Shaping a minibinder against a Bacillota Group-Specific protein

The target is a Group-Specific protein from Bacillota, or possibly one domain of it: MKKRMEQIEEILSCEENSAGVRLKELVEALELEVTNQNLLKVTSILHMNPKFKKIYAYEDSRVITLYQLLQNKPLEVTE

The starting design is a 76-residue minibinder: SYRFKLELLLDFVIAVADVEGPKEAMGVLREAIKLFKKVPSFQNDREIMNPVIAAAKSIPGNKEAEDIVKEVAKNQ

Co-folded model of the target and the binder:
């Protein structure tokens, strides 16, 4: 069984999600109910792990948060 | 720590505004502001002040949230 962090990383690595994903969408992609408990749980994982980047964006006259993977080039580091 | 808890609550405000709406988000923001005010060093720390402003701006057209933005920005 994959750790929740690895599942988040896989979701955010998809090309369709490269521009960033809202927290609600990420919780839904994890197949979790969109509850305050699950929002807080996923937010905590995103905040604790430096590979996840938070971006403030503006939509419908308000600030929203999008989450991305930081753009790492593992081939340059590990090869 | 108060910093980690505050940072988490501020991110949560934005999520709640997106999912539930401005009333519920304002409730979370009030709790975050209580924590923000407990620690004097937060009052001059841009790394925490910017997220406070972002969270308040996730609740548009709210005078209480607007006042928070003004108060926090005044210290930058």
């Amino acid at each position: 069984m994959k750790k929740r962090m690895e599942q988040i990383e896989e979701i955010l690595s998809c090309e369709e999600n490269s521009a960033g994903v809202r927290l609600k969408e990420l919780v839904e992609a994890l197949e979790l109910e969109v509850t305050n408990q699950n929002l807080l749980k996923v937010t905590s994982i995103l905040h604790m792990n430096p590979k996840f980047k938070k971006i403030y964006a503006y939509e419908d006259s308000r600030v929203i948060t999008l989450y991305q993977l930081l753009q790492n080039k593992p081939l340059e580091v590990t090869e | 720590s108060y910093r980690f808890k505050l940072e988490l609550l501020l991110d949560f405000v934005i999520a709640v505004a997106d999912v539930e709406g401005p009333k519920e988000a304002m409730g979370v923001l009030r709790e975050a502001i209580k924590l923000f005010k407990k620690v004097p060093s937060f009052q001059n720390d841009r790394e925490i002040m910017n997220p406070v402003i972002a969270a308040a701006k996730s609740i548009p057209g709210n005078k209480e949230a607007e006042d928070i933005v003004k108060e926090v920005a005044k210290n930058q």

The site has a helical face, where the target presents L39, L40, T43, S44, H47 and M48, and a neighboring set of strands carrying Y56, V63 and I64. The target's R22, K24, K54 and R62 add positive charge.

The binder lays its first helix across this surface. Its F4, L8 and F12 cover the helical face, I14 reaches the strands, D11 pairs with target K54, and D18 pairs with target R22 and R62. From the binder's fourth helix, A54 rests against target Y56, while K57 makes a backbone hydrogen bond with target V63.

All structures and binding effects here are computed, and none has been tested experimentally. Each variant is built on and compared with the working design, meaning the best one so far. Replacements are always in the binder.

Basically, P51L in the fourth helix pushes predicted binding sharply downward. Proline only grazes target Y56, and leucine settles against it. Meanwhile binder I14 gains contact with target T65, and binder D11 loses target T43. These small shifts do not explain so large a drop, and P51 stays.

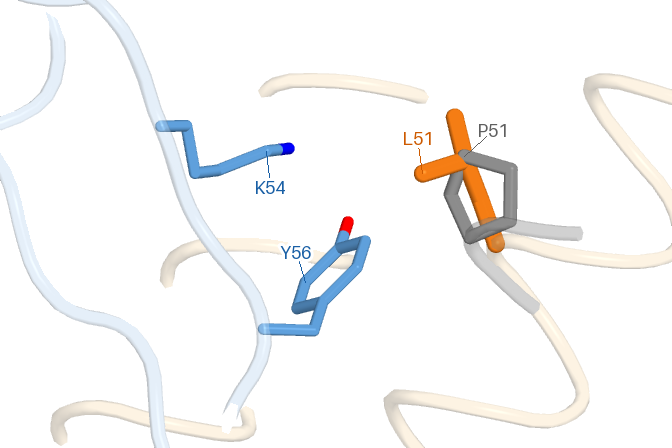
P51L beside target K54 and Y56, with the old side chain in gray, the new one in orange and target residues in blue. Throughout, dashed lines are the polar contacts of just the one model drawn; the text follows the consensus of the predictions, so the two can differ.

The prediction for L8V, in the first helix, is that it strengthens binding. Leucine lies against target L40, T43 and S44, whereas valine meets T43 and H47. The shorter side chain may fit more comfortably between the helices while keeping the contact hydrophobic. V8 enters the working design.

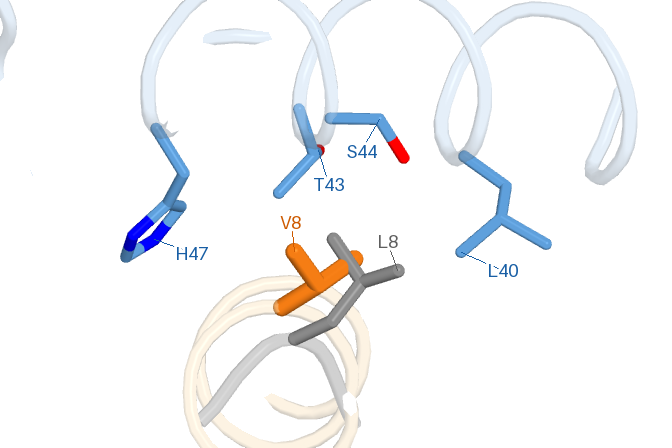
L8V with target L40, T43, S44 and H47.

When introduced together, A15G and P51M improve modeled binding. Alanine 15 sits against target L23, while glycine only brushes L23 and L39. Methionine 51 lightly touches target K54 and Y56. Neither builds a substantial new contact. Removing a methyl group may give the first helix room to settle, but the two effects cannot be separated. Both replacements are carried forward.

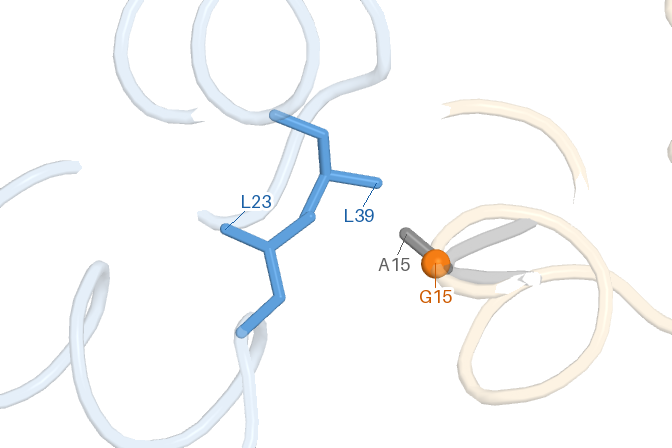
A15G with target L23 and L39.

Should M51L and A54D be made, recognition of the target is expected to deteriorate greatly. Leucine 51 remains as peripheral as methionine. Aspartate 54 puts a charge where alanine's methyl group met target Y56, and binder I14 loses contact with that ring. Partly burying a carboxylate could be costly, although leucine at 51 has already fared badly alone. Neither is kept.

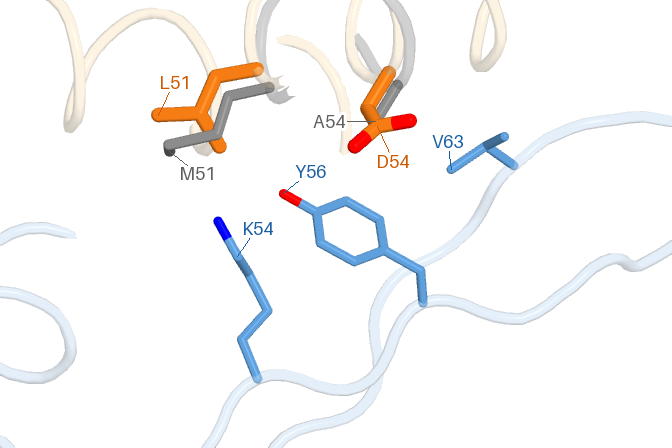
A54D and M51L with target K54, Y56 and V63.

With E20Q and K57I, the binder is predicted to hold the target less avidly. Glutamine 20, at the end of the first helix, turns a glancing contact with target N36 into a hydrogen bond. Isoleucine 57 still touches target V63 but loses the backbone hydrogen bond. That loss may outweigh the gain, and the pair is dropped.

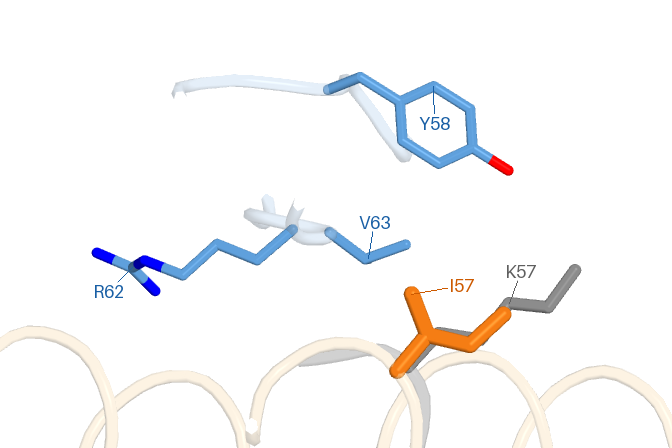
K57I with target Y58, R62 and V63.

Computed binding after D18Y and K57H deteriorates sharply. Histidine preserves the backbone bond to target V63. Tyrosine 18 lies against target R22 and K24 and hydrogen-bonds to R22, but gives up aspartate's salt bridges with R22 and R62. The missing charge is the likelier cause, and the working design is unchanged.

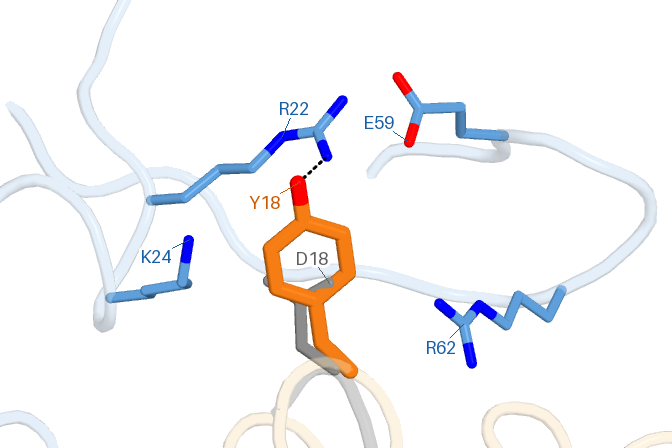
D18Y with target R22, K24, E59 and R62.

D18T with K57A pushes predicted binding far downward. Even alanine keeps the backbone bond and the contact with target V63, so neither requires a long side chain. Threonine 18, however, only skims target R22, R62 and I64. Lost charge pairing is again a plausible explanation, and both replacements are set aside.

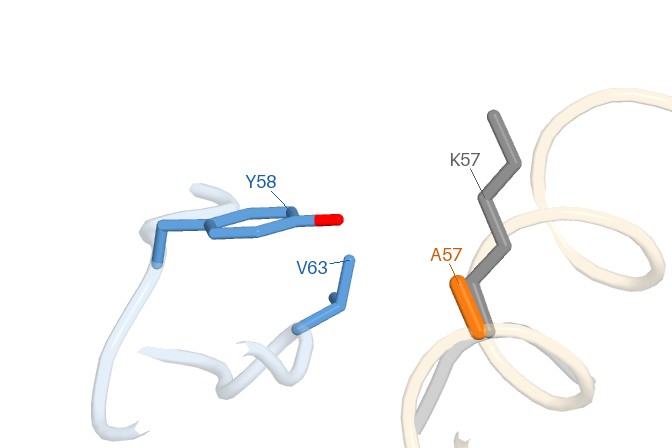
K57A with target Y58 and V63.

My guess from the modeling is that A54T with K57R greatly weakens binding. Threonine meets target Y56 as alanine did, and arginine retains lysine's interactions with target V63, so the contacts offer no clear explanation. Perhaps a branched side chain is awkward so close to the tyrosine ring. A54 and K57 stay.

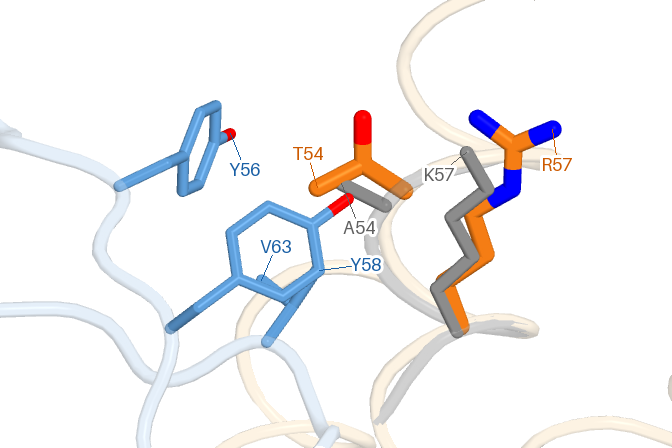
K57R and A54T with target Y56, Y58 and V63.

When introduced into the first helix, I14W and D18W severely impair predicted binding. Isoleucine 14 had nestled among target Y56, I64 and T65, with D18 holding the nearby arginines. The variant cannot be placed reliably on the target, so its contacts are unknown. Two large rings a turn apart may simply not fit, and a charge is lost too. The pair is discarded.

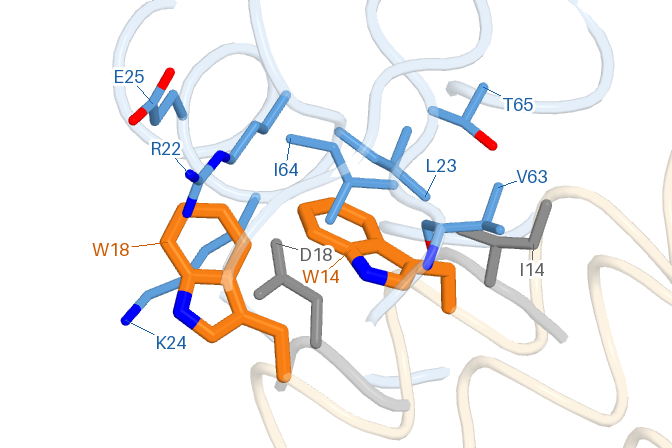
I14W and D18W with target residues including R22, K24, I64 and T65.

Should A17K and D18G be made, modeled recognition falls steeply. Here too the binder's position is uncertain. Alanine 17 had lain at the edge of target R62, so adding a positive charge there while deleting the neighboring acid could turn attraction into repulsion. Glycine may also loosen the helix. Neither replacement is retained.

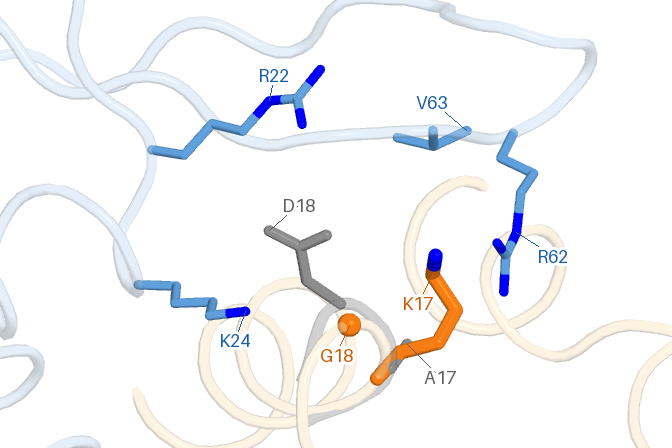
D18G and A17K with target R22, K24, R62 and V63.

With F4Y and D18N, the binder is expected to bind less avidly. Tyrosine 4 keeps phenylalanine's contact with target H47, loses M48 and adds a hydrogen bond to the backbone of S44. Asparagine 18 has nearly the shape of aspartate, yet only grazes target R22, K24 and R62. That suggests shape alone is insufficient at 18, though F4Y may share the blame. Both are left behind.

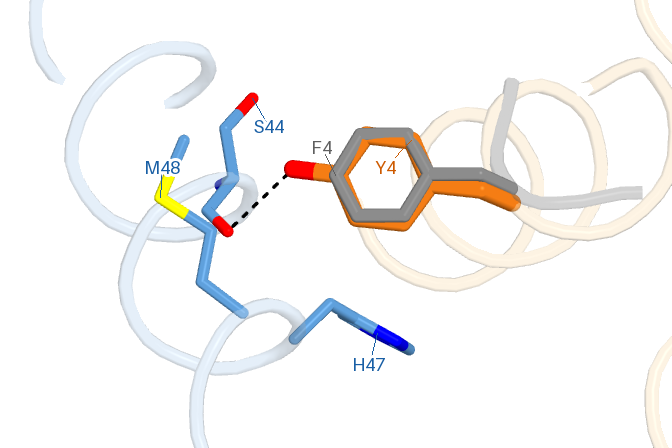
F4Y with target S44, H47 and M48.

Predicted binding after D11A and A54I deteriorates greatly. Alanine 11 touches target H47 but cannot maintain the salt bridge with target K54. Isoleucine 54 stays against target Y56, while binder I14 loses that contact. Either the missing charge or crowding around the tyrosine could be responsible, and the working design stands.

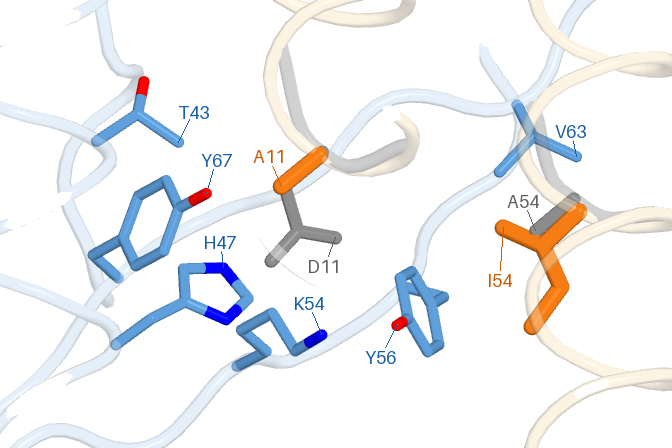
D11A and A54I with target residues including H47, K54 and Y56.

Basically, F12V with G15L sends computed binding far downward. No dependable bound arrangement emerges. Phenylalanine 12 had spanned target N36, L39 and L40, which valine is probably too short to do, and leucine 15 adds bulk where glycine sat near target L23 and L39. F12 and G15 remain.

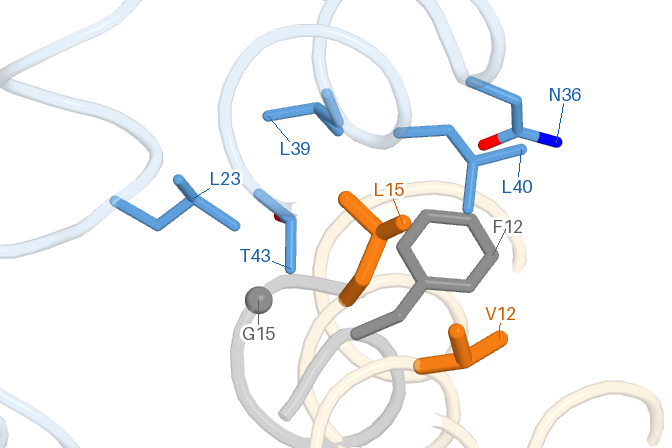
F12V and G15L with target L23, N36, L39, L40 and T43.

The prediction for D11E is that it leaves binding about unchanged. Glutamate keeps both the contact and the salt bridge with target K54, although binder I14 slips away from target T65. The flexible lysine can apparently meet an acid of either length. With no clear gain, D11 stays.

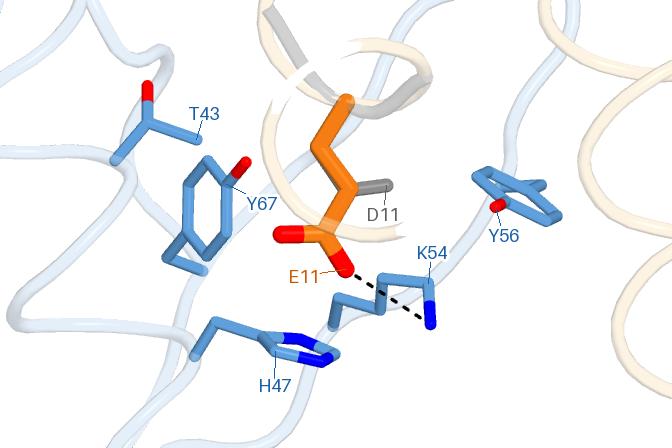
D11E with target T43, H47, K54, Y56 and Y67.

When introduced at the end of the first helix, V19A and E20N improve predicted binding. Alanine 19 gives up valine's contact with target V34 but keeps K24 and L39. Asparagine 20 hydrogen-bonds to target N36, which glutamate hardly reached. Nearby, binder D18 gains a salt bridge with target K24, and binder I14 reaches target V63. The smaller residue at 19 may let its neighbors draw closer, though neither replacement is tested alone. Both join the working design.

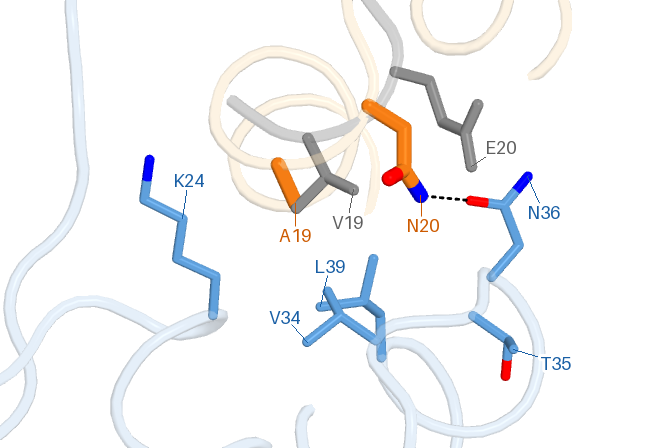
V19A and E20N with target K24, V34, T35, N36 and L39.

Should D18I be made, recognition is predicted to deteriorate. Isoleucine finds a hydrophobic contact with target I64 but forfeits the salt bridges to R22, K24 and R62, along with a backbone hydrogen bond to K24. As a lone replacement, this is direct evidence that aspartate suits the basic patch better than a hydrophobic residue does. D18 is kept.

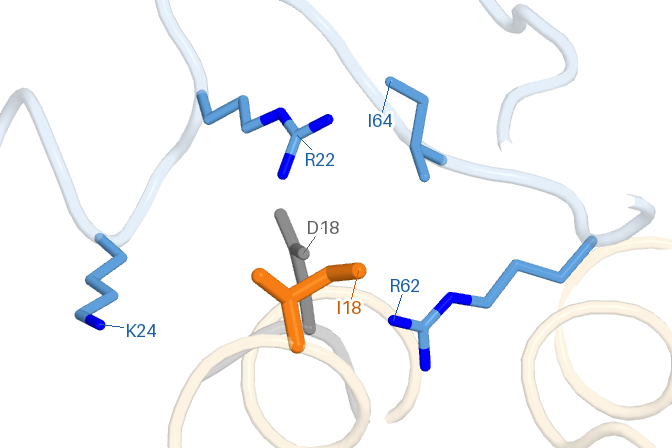
D18I with target R22, K24, R62 and I64.

With E7R and A19G, the modeled binder holds the target much as before. Arginine 7 still leans on target H47 but lacks glutamate's hydrogen bond. Glycine 19 loses target L39 and only brushes K24 and V34, and binder F4 loses target M48. These contacts may be dispensable, or the replacements may offset each other. Neither is adopted.

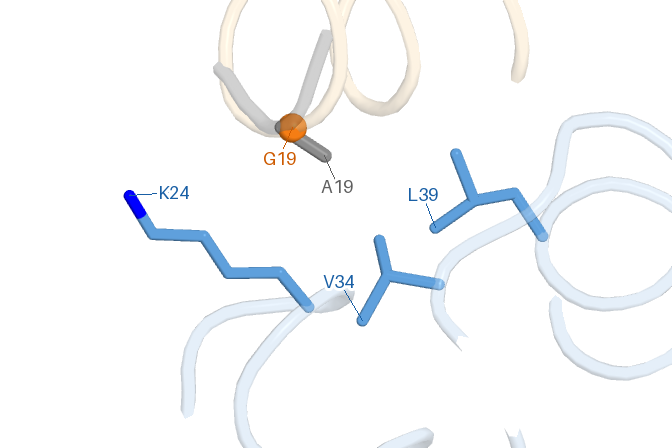
A19G with target K24, V34 and L39.

Computed binding after A17G and D18E deteriorates. Glycine 17 loses alanine's faint contact with target R62. Glutamate 18 lies against target R22 and I64 and pairs with R22, but no longer with K24 or R62. The reach of the acid therefore seems to matter here, although glycine could also destabilize the helix. The pair is dropped.

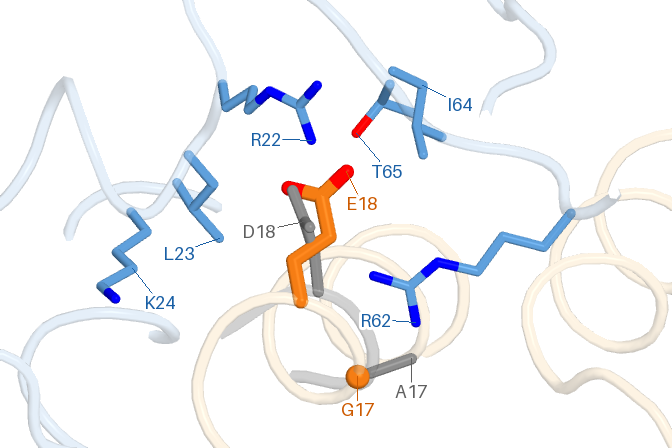
D18E and A17G with target residues including R22, K24, R62 and I64.

V8F with A19T pushes predicted binding steeply downward. Valine 8 now meets target S44 and H47, and phenylalanine extends that to L40 and T43. Threonine 19 adds target V34 to alanine's contacts. Other contacts appear too, but binder E7 loses its hydrogen bond to target H47, binder F12 leaves target N36, and binder D18 sits less snugly against target K24. The added bulk may shift the whole helix, and neither replacement is kept.

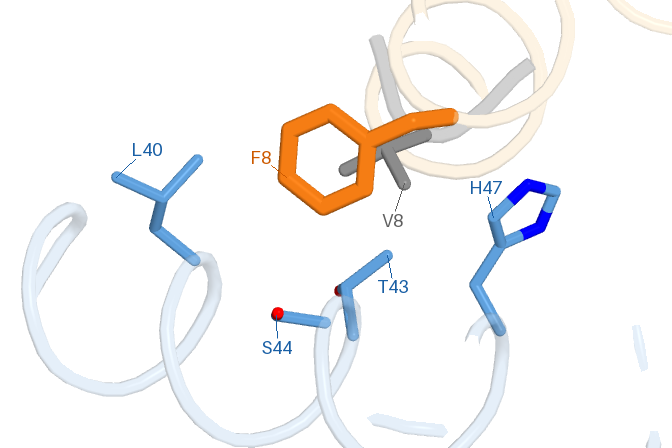
V8F with target L40, T43, S44 and H47.

The best design overall carries L8V, A15G, V19A, E20N and P51M, and is predicted to bind far better than the start, with a confidently modeled interface: SYRFKLEVLLDFVIGVADANGPKEAMGVLREAIKLFKKVPSFQNDREIMNMVIAAAKSIPGNKEAEDIVKEVAKNQ

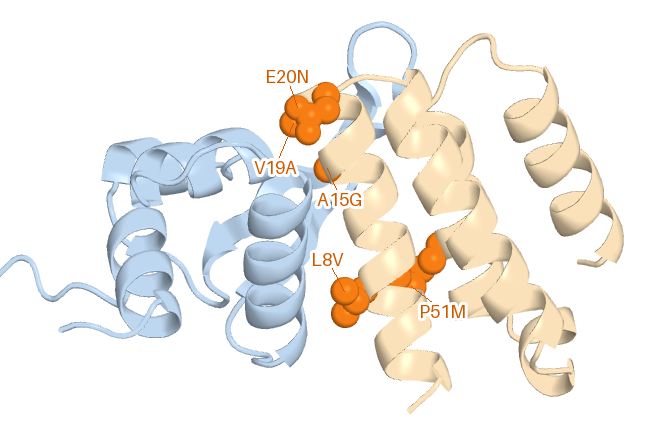
The final complex, with the target in pale blue, the binder in pale orange and side chains that differ from the start as orange spheres.

For this target, the predictions favor a closely fitting first helix with well-placed acids. Binder position 18 wants aspartate, facing target R22, K24 and R62, and every variant that replaces it fares worse. Position 11 accepts aspartate or glutamate opposite target K54. Hydrophobic contact comes from binder F4 and F12 on the helical face and I14 on the strands, though none of these is varied alone. Binder N20 and E24 offer hydrogen bonds to target N36, and the fourth helix contributes A54 against target Y56 and the backbone of K57 against target V63.

Between these anchors, the predictions favor small binder side chains: valine at 8, glycine at 15 and alanine at 19. They argue against leucine at 51 and, on the evidence of paired replacements, against enlarging 54 or adding bulk at 8, 14 or 15. Extra contact is not reliably rewarded, particularly when it comes at the expense of the salt bridges.